Scientist: The target is a DUF559 domain-containing protein from Sphingomonadales, with this sequence: MRRDMPEPERRLWQELRGSRLGGFKFRRQVVIGNRIVDFFCPAKGLVIEVDGDTHDPEEDTKRDMAMFRDHAFTTLRFTNHQVIRNLDGVLEKLKSVLDETADRWPSGSNHHPQTPSSEEEGAF

The starting minibinder is: QEDEPLSEKEKELYKKSFFNFLRENGKGKSKKEKIEIFENFLKQNDIDPENVKFYKELIEPYKQ

Here is the predicted structure of the unmutated complex.
């Protein structure tokens, strides 16, 4: 028996895969830092999360702030309800953000400690 | 998206995420132990197969 992606994530992914939304490439289930994000647009430094029933808003806020602090990646969050009941609205909001965000490859890479990068590789 | 190869910019990002993971979760541990922790993390979280493939190729030289 095959496991299926949760329905809200599956619906959103069907619209994002293959660069179908405005030509912007998204990846699904991506490791960034020590986290796994639902969707990620590398060209814009944009993380998309579909909130499940068990999420903690305070923890979500801390994670989103860290994502921006550490990588300069912005997080957009949508609820399961929004994706299931108002997918067109989710896509319109997402498209608006993508269009308004400057094309940057990915902006978080400018904040990596590249000058003293040997410390990070040394800690390997 | 699973079919599309990773760009060089994406590879750089994911490589830095890997080292950040090891720094946060592997302090004081041997290289072998750090790799095992990361591999378990990938298994436990059903990470995208293309990203798993990238990480396996990234860490292979260090498993010798």
């Amino acid at each position: 028996m095959r496991r299926d992606m949760p329905e809200p994530e599956r619906r959103l992914w069907q619209e994002l895969r293959g660069s179908r939304l405005g030509g912007f490439k998204f990846r699904r289930q991506v490791v960034i830092g020590n986290r796994i994000v639902d969707f990620f647009c590398p060209a814009k430094g944009l993380v998309i999360e579909v909130d499940g029933d068990t999420h903690d808003p305070e923890e979500d806020t801390k994670r989103d702030m860290a994502m921006f602090r550490d990588h300069a990646f912005t997080t957009l969050r949508f609820t399961n309800h929004q994706v299931i009941r108002n997918l067109d609205g989710v896509l319109e909001k997402l498209k608006s953000v993508l269009d308004e965000t400057a094309d940057r490859w990915p902006s978080g890479s400018n904040h990596h400690p590249q000058t003293p990068s040997s410390e990070e590789e040394g800690a390997f | 998206q699973e079919d599309e190869p990773l760009s060089e910019k994406e590879k750089e990002l994911y490589k830095k995420s890997f080292f950040n993971f090891l720094r946060e979760n592997g302090k004081g541990k041997s290289k072998k132990e750090k790799i095992e922790i990361f591999e378990n993390f990938l298994k436990q979280n059903d990470i995208d197969p293309e990203n798993v493939k990238f990480y396996k190729e990234l860490i292979e030289p260090y498993k010798q």

All structures and binding changes here are computed predictions, not laboratory measurements.

The first mutant has F19Y and R23K in helix 1. Binder Phe19 rests against target Glu121 and Phe124, while Arg23 grazes target Glu120. What's the verdict?

Colleague: Neutral, by prediction, so the starting design remains the current lead. Neither Tyr19 nor Lys23 keeps a lasting contact, which suggests this design depends little on the ones lost.

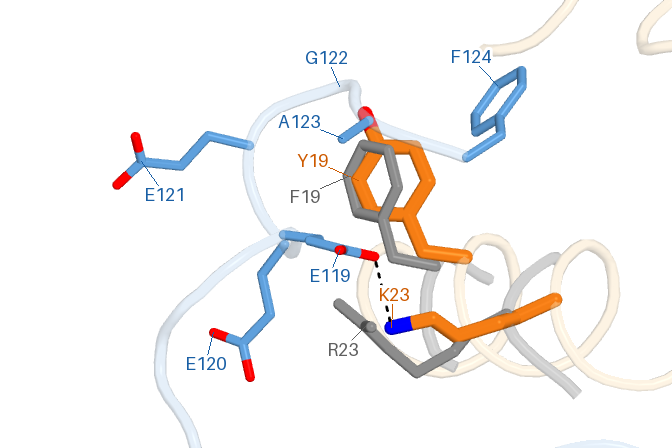
F19Y and R23K beside target Glu119 through Phe124, with old side chains gray, new ones orange and target residues blue. Throughout, dashed lines are the polar contacts of just the one model drawn; the text goes by what most predictions agree on, which may be fewer bonds.

Scientist: Binder Leu6, in the opening loop, lies against target Arg27, and Lys31 in helix 2 meets target Phe124. Are L6K and K31R a good or bad idea?

Colleague: A bad idea; predicted binding drops. The mutant cannot be placed reliably on the target. Lys6 might repel target Arg27, though either replacement could be responsible.

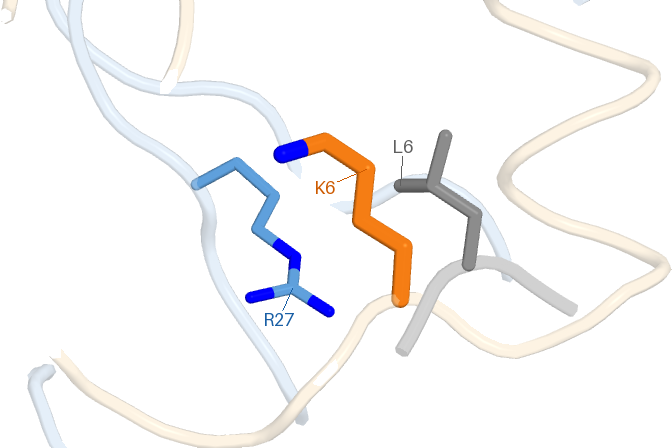
L6K beside target Arg27.

Scientist: Next come E10N and D48S. Binder Glu10 in helix 1 forms salt bridges with target Lys25 and Arg27 and touches Pro42. Binder Asp48, in a loop, skims target Arg28 and Gln29. How does binding compare with the current lead's?

Colleague: It is predicted to be far weaker, with no dependable binding position. Both replacements remove negative charge near basic target residues, and losing Glu10's salt bridges is a plausible cause.

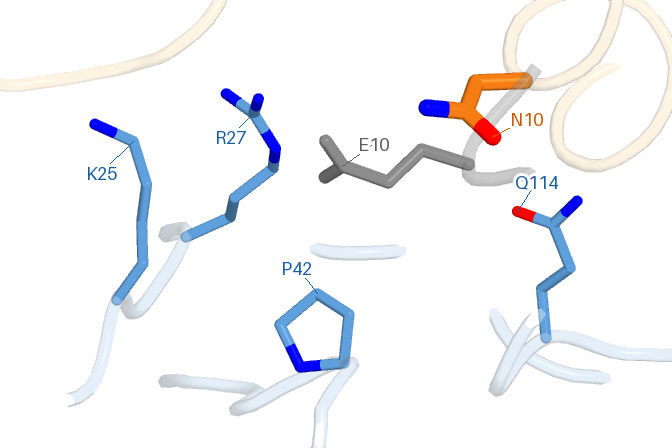
E10N with target Lys25, Arg27 and Pro42.

Scientist: Binder Ser7, in the opening loop, brushes target Lys25, and Phe41 in helix 2 covers target Val31 and Ile36. Are S7T and F41R likely to be harmful?

Colleague: No, they are predicted to be neutral, and the current lead stays. Thr7 has no stable contact, and Arg41 only grazes target Asn34 and Ile36. The binder shifts, however, bringing its Phe38 onto target Val31 and its Asp48 into a salt bridge with target Arg27, which may compensate.

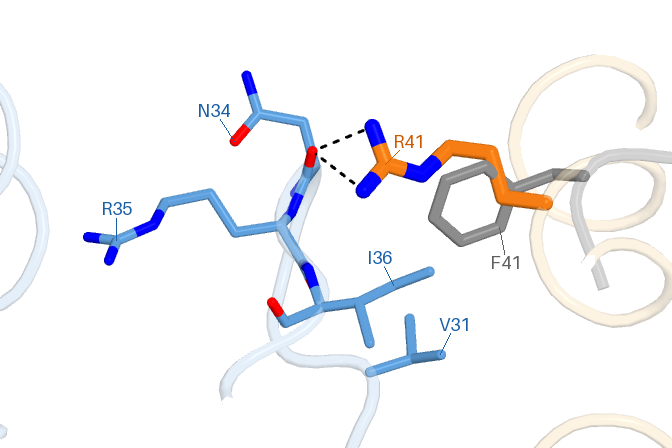
F41R with target Val31, Asn34 and Ile36.

Scientist: Would Q1F and E10H hurt the binder's grip? Its terminal Gln1 just reaches target Arg17, and its Glu10 pairs with target Lys25 and Arg27.

Colleague: Yes, modelled binding weakens greatly, and the placement becomes uncertain. Histidine cannot supply glutamate's negative charge, which again points to position 10, although Phe1 may contribute.

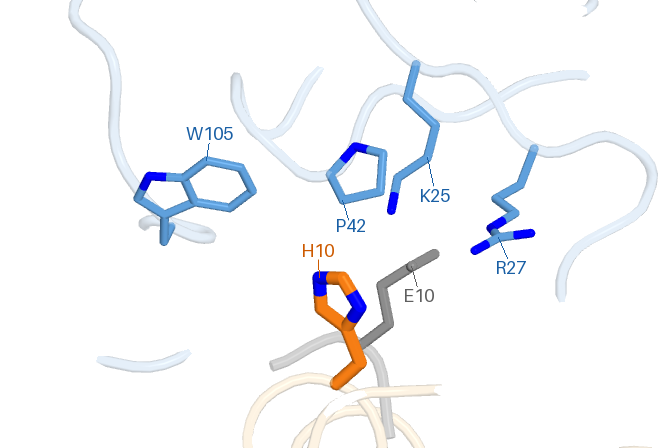
E10H overlaid on the earlier design's pose, near target Lys25, Arg27, Pro42 and Trp105.

Scientist: What's the verdict on Q1M with L42M? Binder Gln1 lightly touches target Arg17, and Leu42 in helix 2 lightly touches target Val31.

Colleague: Neutral in the predictions, so neither is kept. Neither methionine settles against the target, and binder Glu4 loses its contact with target Lys25. These contacts appear to matter little.

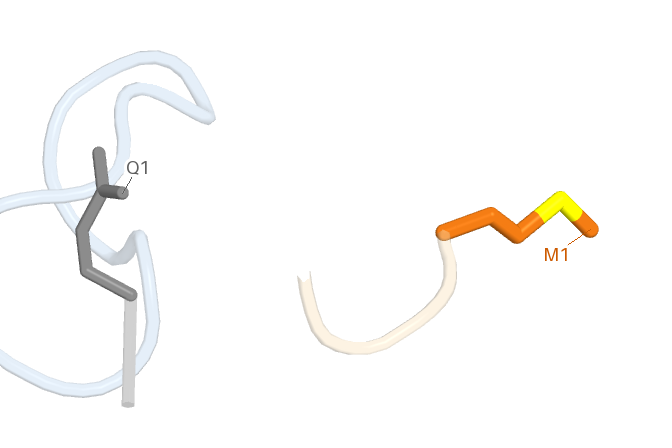
Q1M with the old binder overlaid on the new pose and no target residue close enough to show.

Scientist: Now D48N and N51L. Binder Asp48 skims target Arg28 and Gln29, while Asn51 in helix 3 skims target Gln29, Val30 and Val31. Good idea or bad?

Colleague: Good idea; predicted affinity rises sharply, and this becomes the current lead. Asn48 hydrogen-bonds to the backbone of target Arg28 and pairs backbone to backbone with Gln29. Leu51 nestles against target Val30 and Val31. The binder shifts, its Asp3 gaining salt bridges with target Lys25 and Arg27, and its Tyr14 meeting target Phe40.

This target strand offers both backbone hydrogen bonds and hydrophobic side chains, so an amide and a leucine plausibly suit it. Their contributions cannot be separated here.

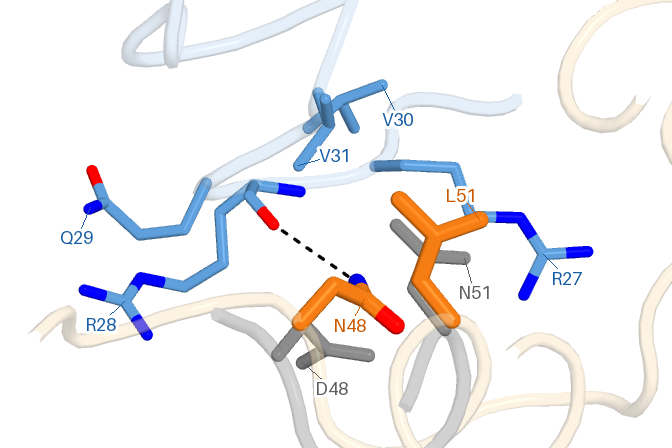
D48N and N51L along target Arg27 through Val31.

Scientist: Binder Lys9 in helix 1 leans on target Trp105, and Asn48 makes those strand hydrogen bonds. With K9E and N48D, is binding poorer or stronger than the current lead's?

Colleague: Much poorer, as modelled. Glu9 still touches target Trp105, and Asp48 keeps the bond to target Gln29 but loses the one to Arg28. Binder Asp3's salt bridges and Tyr14's contact with target Phe40 also go. Aspartate's side chain cannot donate a hydrogen bond as asparagine's can, which may explain part of the loss.

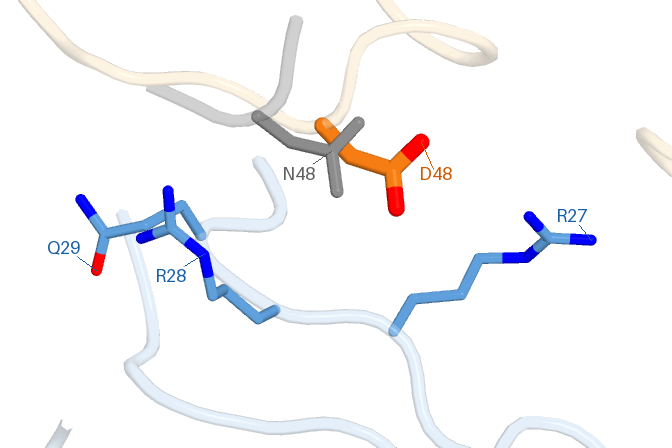
N48D with target Arg27, Arg28 and Gln29.

Scientist: Are E12P and N20E, both in helix 1, likely to be harmful? Binder Glu12 has no regular target partner, and Asn20 grazes target His71.

Colleague: No, they are predicted to be beneficial, and both join the current lead. Pro12 makes no lasting contact, while Glu20 hydrogen-bonds to target His71, perhaps thanks to its longer reach. Binder Lys15 and Ile35 gain contacts with target Pro116 and Phe124, respectively. Proline might also alter the helix, so the credit stays open.

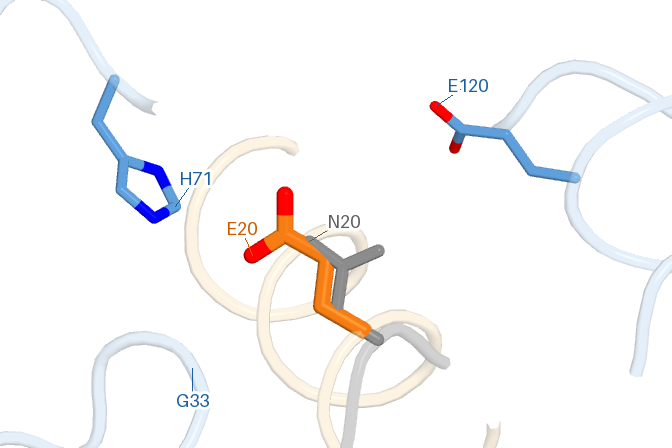
N20E with target Gly33, His71 and Glu120.

Scientist: Would K9F with N48D hurt the grip? Binder Lys9 touches target Trp105, and Asn48 bonds to target Arg28 and Gln29.

Colleague: Yes, computed binding is far weaker. Phe9 spreads across target Trp105, Pro106 and Ser109, and Asp48 gains a salt bridge with target Arg27. Yet the bond to target Arg28 disappears, along with binder Asp3's salt bridges. The added contacts apparently cannot make up for the lost ones.

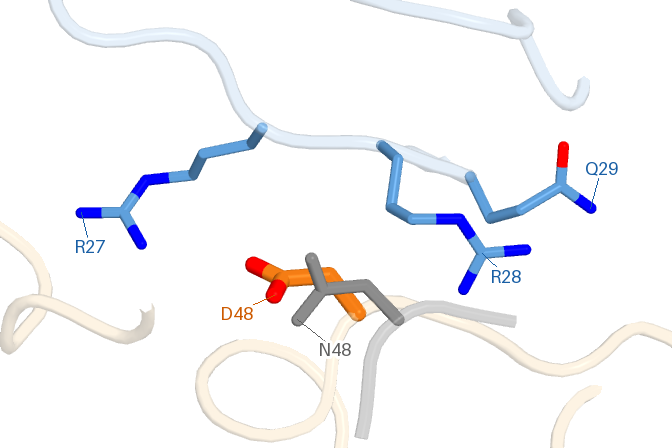
N48D beside target Arg27, Arg28 and Gln29.

Scientist: Binder Phe19 now lies against target Glu120, Glu121 and Phe124, and Tyr55 in helix 3 against target Val31. Your verdict on F19Y and Y55F?

Colleague: Beneficial, by prediction, so both enter the current lead. Tyr19 contacts target Glu121, Gly122 and Phe124, and Phe55 stays on target Val31. Binder Lys15 moves from target Pro116 to Glu121, and binder Arg23 settles against target Ala123 and Phe124, while Ile35 lets go.

Phenylalanine may suit the hydrophobic valine better. F19Y is neutral alongside R23K in the starting design, so any benefit from it may depend on its neighbours.

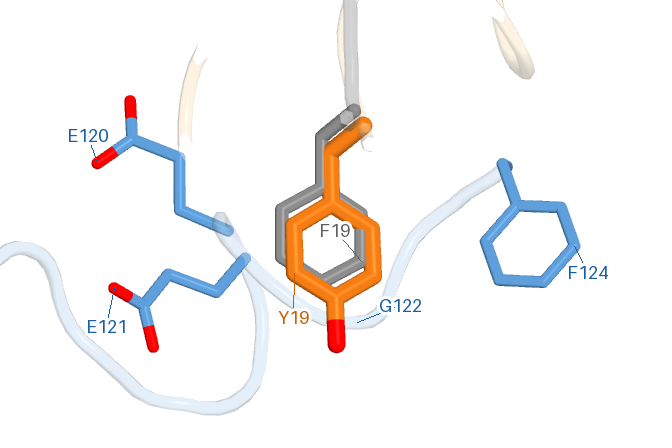
F19Y with target Glu120, Glu121, Gly122 and Phe124.

Scientist: Are S17W and R23Y a good or bad idea? In helix 1, binder Ser17 touches target Ile32 and bonds to Gly33's backbone. Binder Arg23 bonds to the backbone of target Glu120 and Ala123 and touches Phe124.

Colleague: A bad idea; predicted binding falls steeply. Trp17 keeps serine's contacts and adds target Val31, but Tyr23 disengages. The binder shifts and loses its Asp3 salt bridges. Tryptophan's bulk, the loss of arginine's hydrogen bonds, or both could explain it.

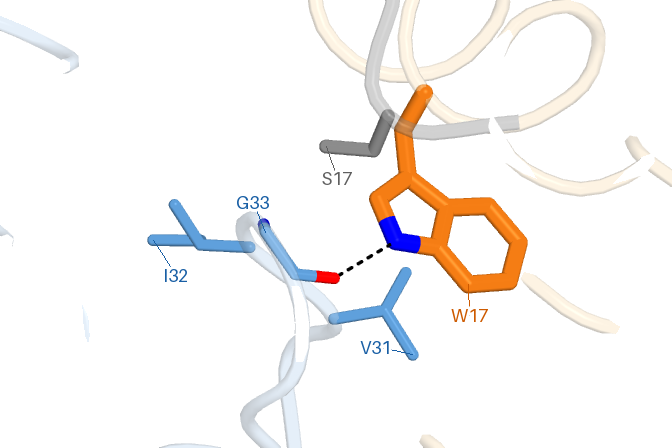
S17W with target Val31, Ile32 and Gly33.

Scientist: Take I47V and N48D. The binder's loop residue Ile47 touches target Val31 and Ile36, beside Asn48's bonds to target Arg28 and Gln29. How does this mutant compare with the current lead?

Colleague: It is expected to bind more poorly. The shorter Val47 keeps target Val31 but misses Ile36. Asp48 again trades the bond to target Arg28 for a salt bridge with Arg27, which binder Asp3 loses. Either replacement could loosen the loop's fit.

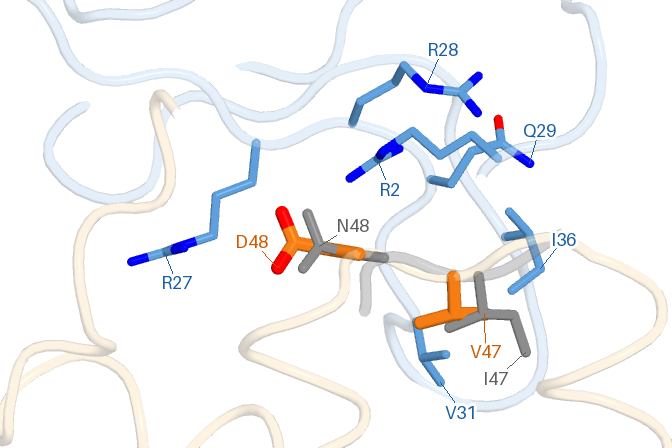
I47V and N48D with target Arg27, Arg28, Gln29, Val31 and Ile36.

Scientist: Are E10R and N25L likely to do harm? Binder Glu10 pairs with target Arg27 and touches Pro42 and Trp105, while binder Asn25, in a loop, brushes target Asn34.

Colleague: Yes, the predicted harm is large, and no reliable arrangement emerges. Arg10 would put a positive charge beside target Lys25 and Arg27, making repulsion a likely factor, though Leu25's effect is unknown.

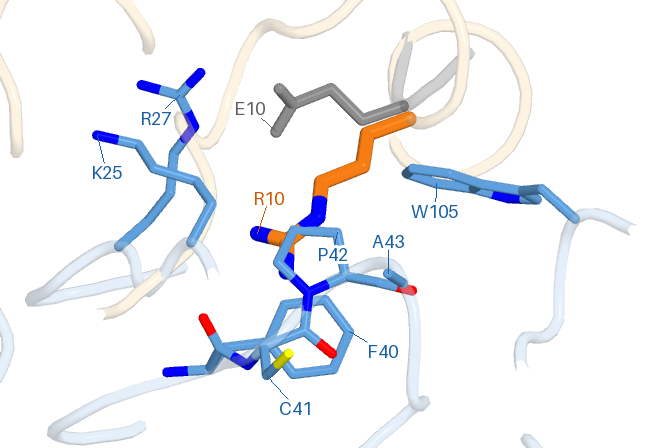
E10R overlaid on the earlier design's pose, near target Lys25, Arg27, Pro42 and Trp105.

Scientist: Would Q1W and L6Y weaken the grip? Binder Gln1 now has no consistent partner, and Leu6 rests on target Arg27.

Colleague: Yes, greatly, according to the prediction. Trp1 stays unengaged, and Tyr6 still meets target Arg27. Binder Glu4 takes over from Asp3 in pairing with target Lys25, and binder Arg23 no longer lies against target Ala123. These modest changes don't explain so large a drop.

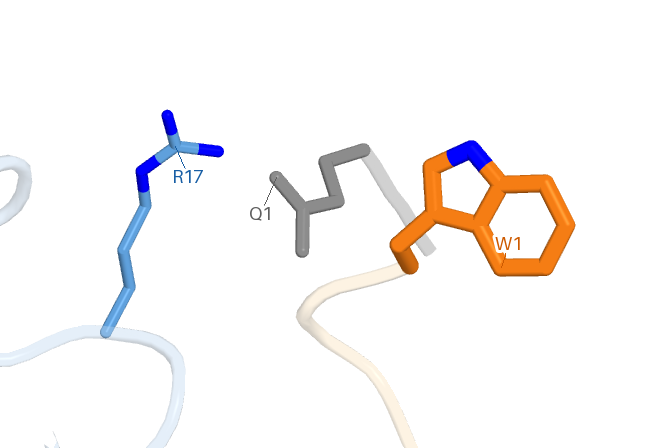
Q1W with target Arg17.

Scientist: Binder Glu4, in the opening loop, makes a backbone hydrogen bond to target Arg27, which binder Glu50 in helix 3 just reaches. What's the verdict on E4R and E50Q?

Colleague: Strongly detrimental, as computed, with a placement too uncertain to read contacts from. Removing two acids and adding an arginine probably works against the target's positive patch.

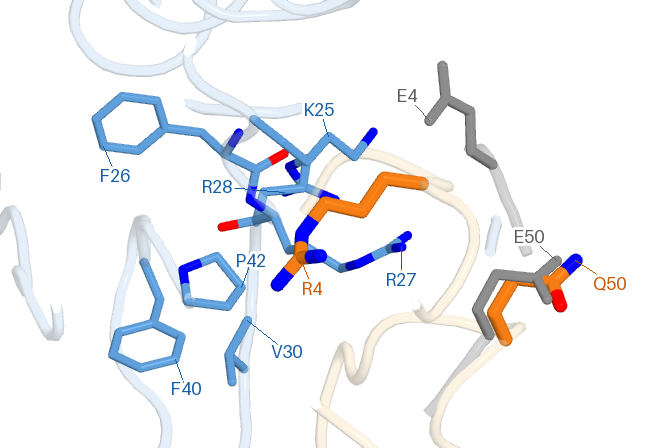
E4R and E50Q overlaid on the earlier design's pose, near target Lys25, Arg27 and Arg28.

Scientist: How about Q1N and N25Q, good idea or bad? Binder Gln1 has no lasting contact, and Asn25 grazes target Asn34.

Colleague: Neither, really. Predicted binding holds steady, and the current lead stays. Neither new residue holds onto the target, though binder Ile35 regains target Phe124. Conservative replacements at these peripheral positions seem tolerated.

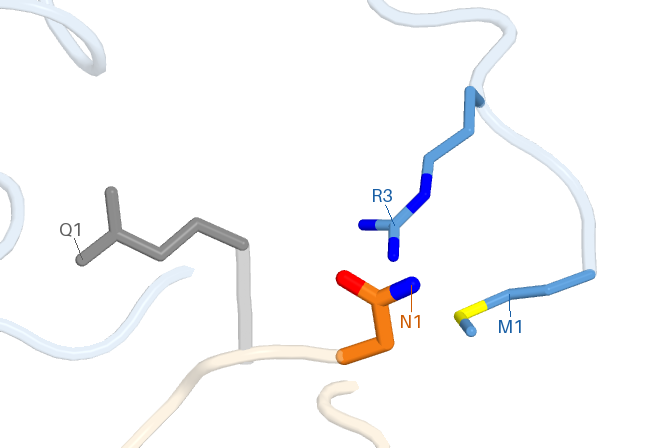
Q1N with the old binder overlaid on the new pose, near target Met1 and Arg3.

Scientist: Binder Asn48 bonds to target Arg28 and Gln29, and Leu51 covers target Val30 and Val31. Do N48D and L51F make binding stronger or poorer?

Colleague: Far poorer, in the prediction. Asp48 only skims the target strand, Phe51 keeps target Val30 but loses Val31, and binder Asp3's salt bridges vanish. The rigid ring may fit less well than leucine, compounding the lost hydrogen bonds.

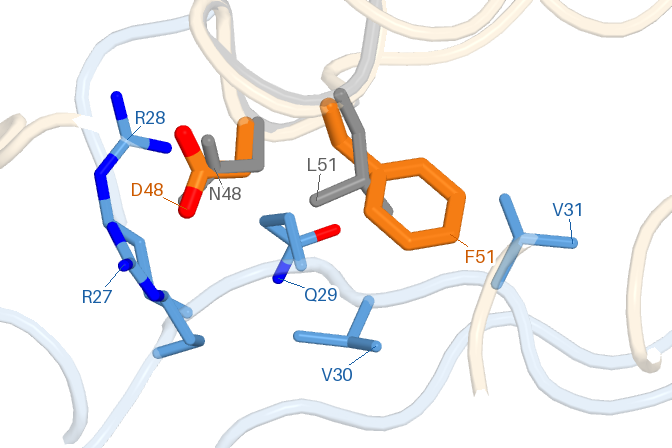
N48D and L51F along target Arg27 through Val31.

Scientist: Are P5T and E50K likely to be harmful? Binder Pro5, in the opening loop, hydrogen-bonds through its backbone to target Arg27, which binder Glu50 brushes.

Colleague: Yes, they are predicted to be very harmful, leaving no trustworthy placement. Threonine may loosen a loop that proline stiffens, and Lys50 may repel target Arg27.

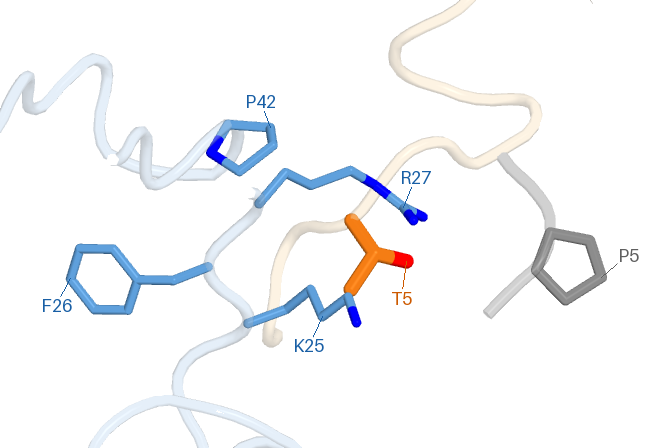
P5T overlaid on the earlier design's pose, near target Lys25, Phe26, Arg27 and Pro42.

Scientist: Which design comes out best overall?

Colleague: The one carrying E12P, F19Y, N20E, D48N, N51L and Y55F. It is predicted to bind far better than the start, with a confidently modelled interface. Its sequence is: QEDEPLSEKEKPLYKKSFYEFLRENGKGKSKKEKIEIFENFLKQNDINPELVKFFKELIEPYKQ

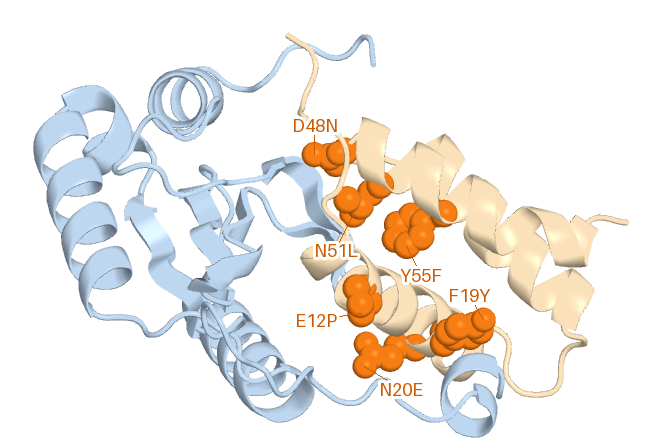
The whole final complex, with the target pale blue, the binder pale orange and side chains that differ from the start as orange spheres.

Scientist: So what does this target want from a binder?

Colleague: The predictions favor acidic residues facing target Lys25 and Arg27, supplied by binder Asp3 and Glu10, with the backbone of Glu4 and Pro5 also holding that arginine. Along the target's strand, they favor a hydrogen-bond donor, binder Asn48, at the backbone of target Arg28, and hydrophobic side chains, binder Ile47, Leu51 and Phe55, over target Val30, Val31 and Ile36.

Elsewhere, the favored design sets its Leu13 against target Phe40 and Phe73, its small Ser17 at target Gly33, and its aromatic Tyr19 and hydrogen-bonding Arg23 at the target's tail around Phe124. Binder Glu20's bond to target His71 is less certain, since it isn't a steady feature of the final interface.

The predictions disfavor removing acids or adding positive charge near target Arg27, returning binder position 48 to aspartate, and possibly large rings at binder positions 6, 17 and 51. Because the replacements come in pairs, each preference is an inference. The best supported are Glu10 and Asn48, since every mutant that gives up either is predicted to bind more weakly.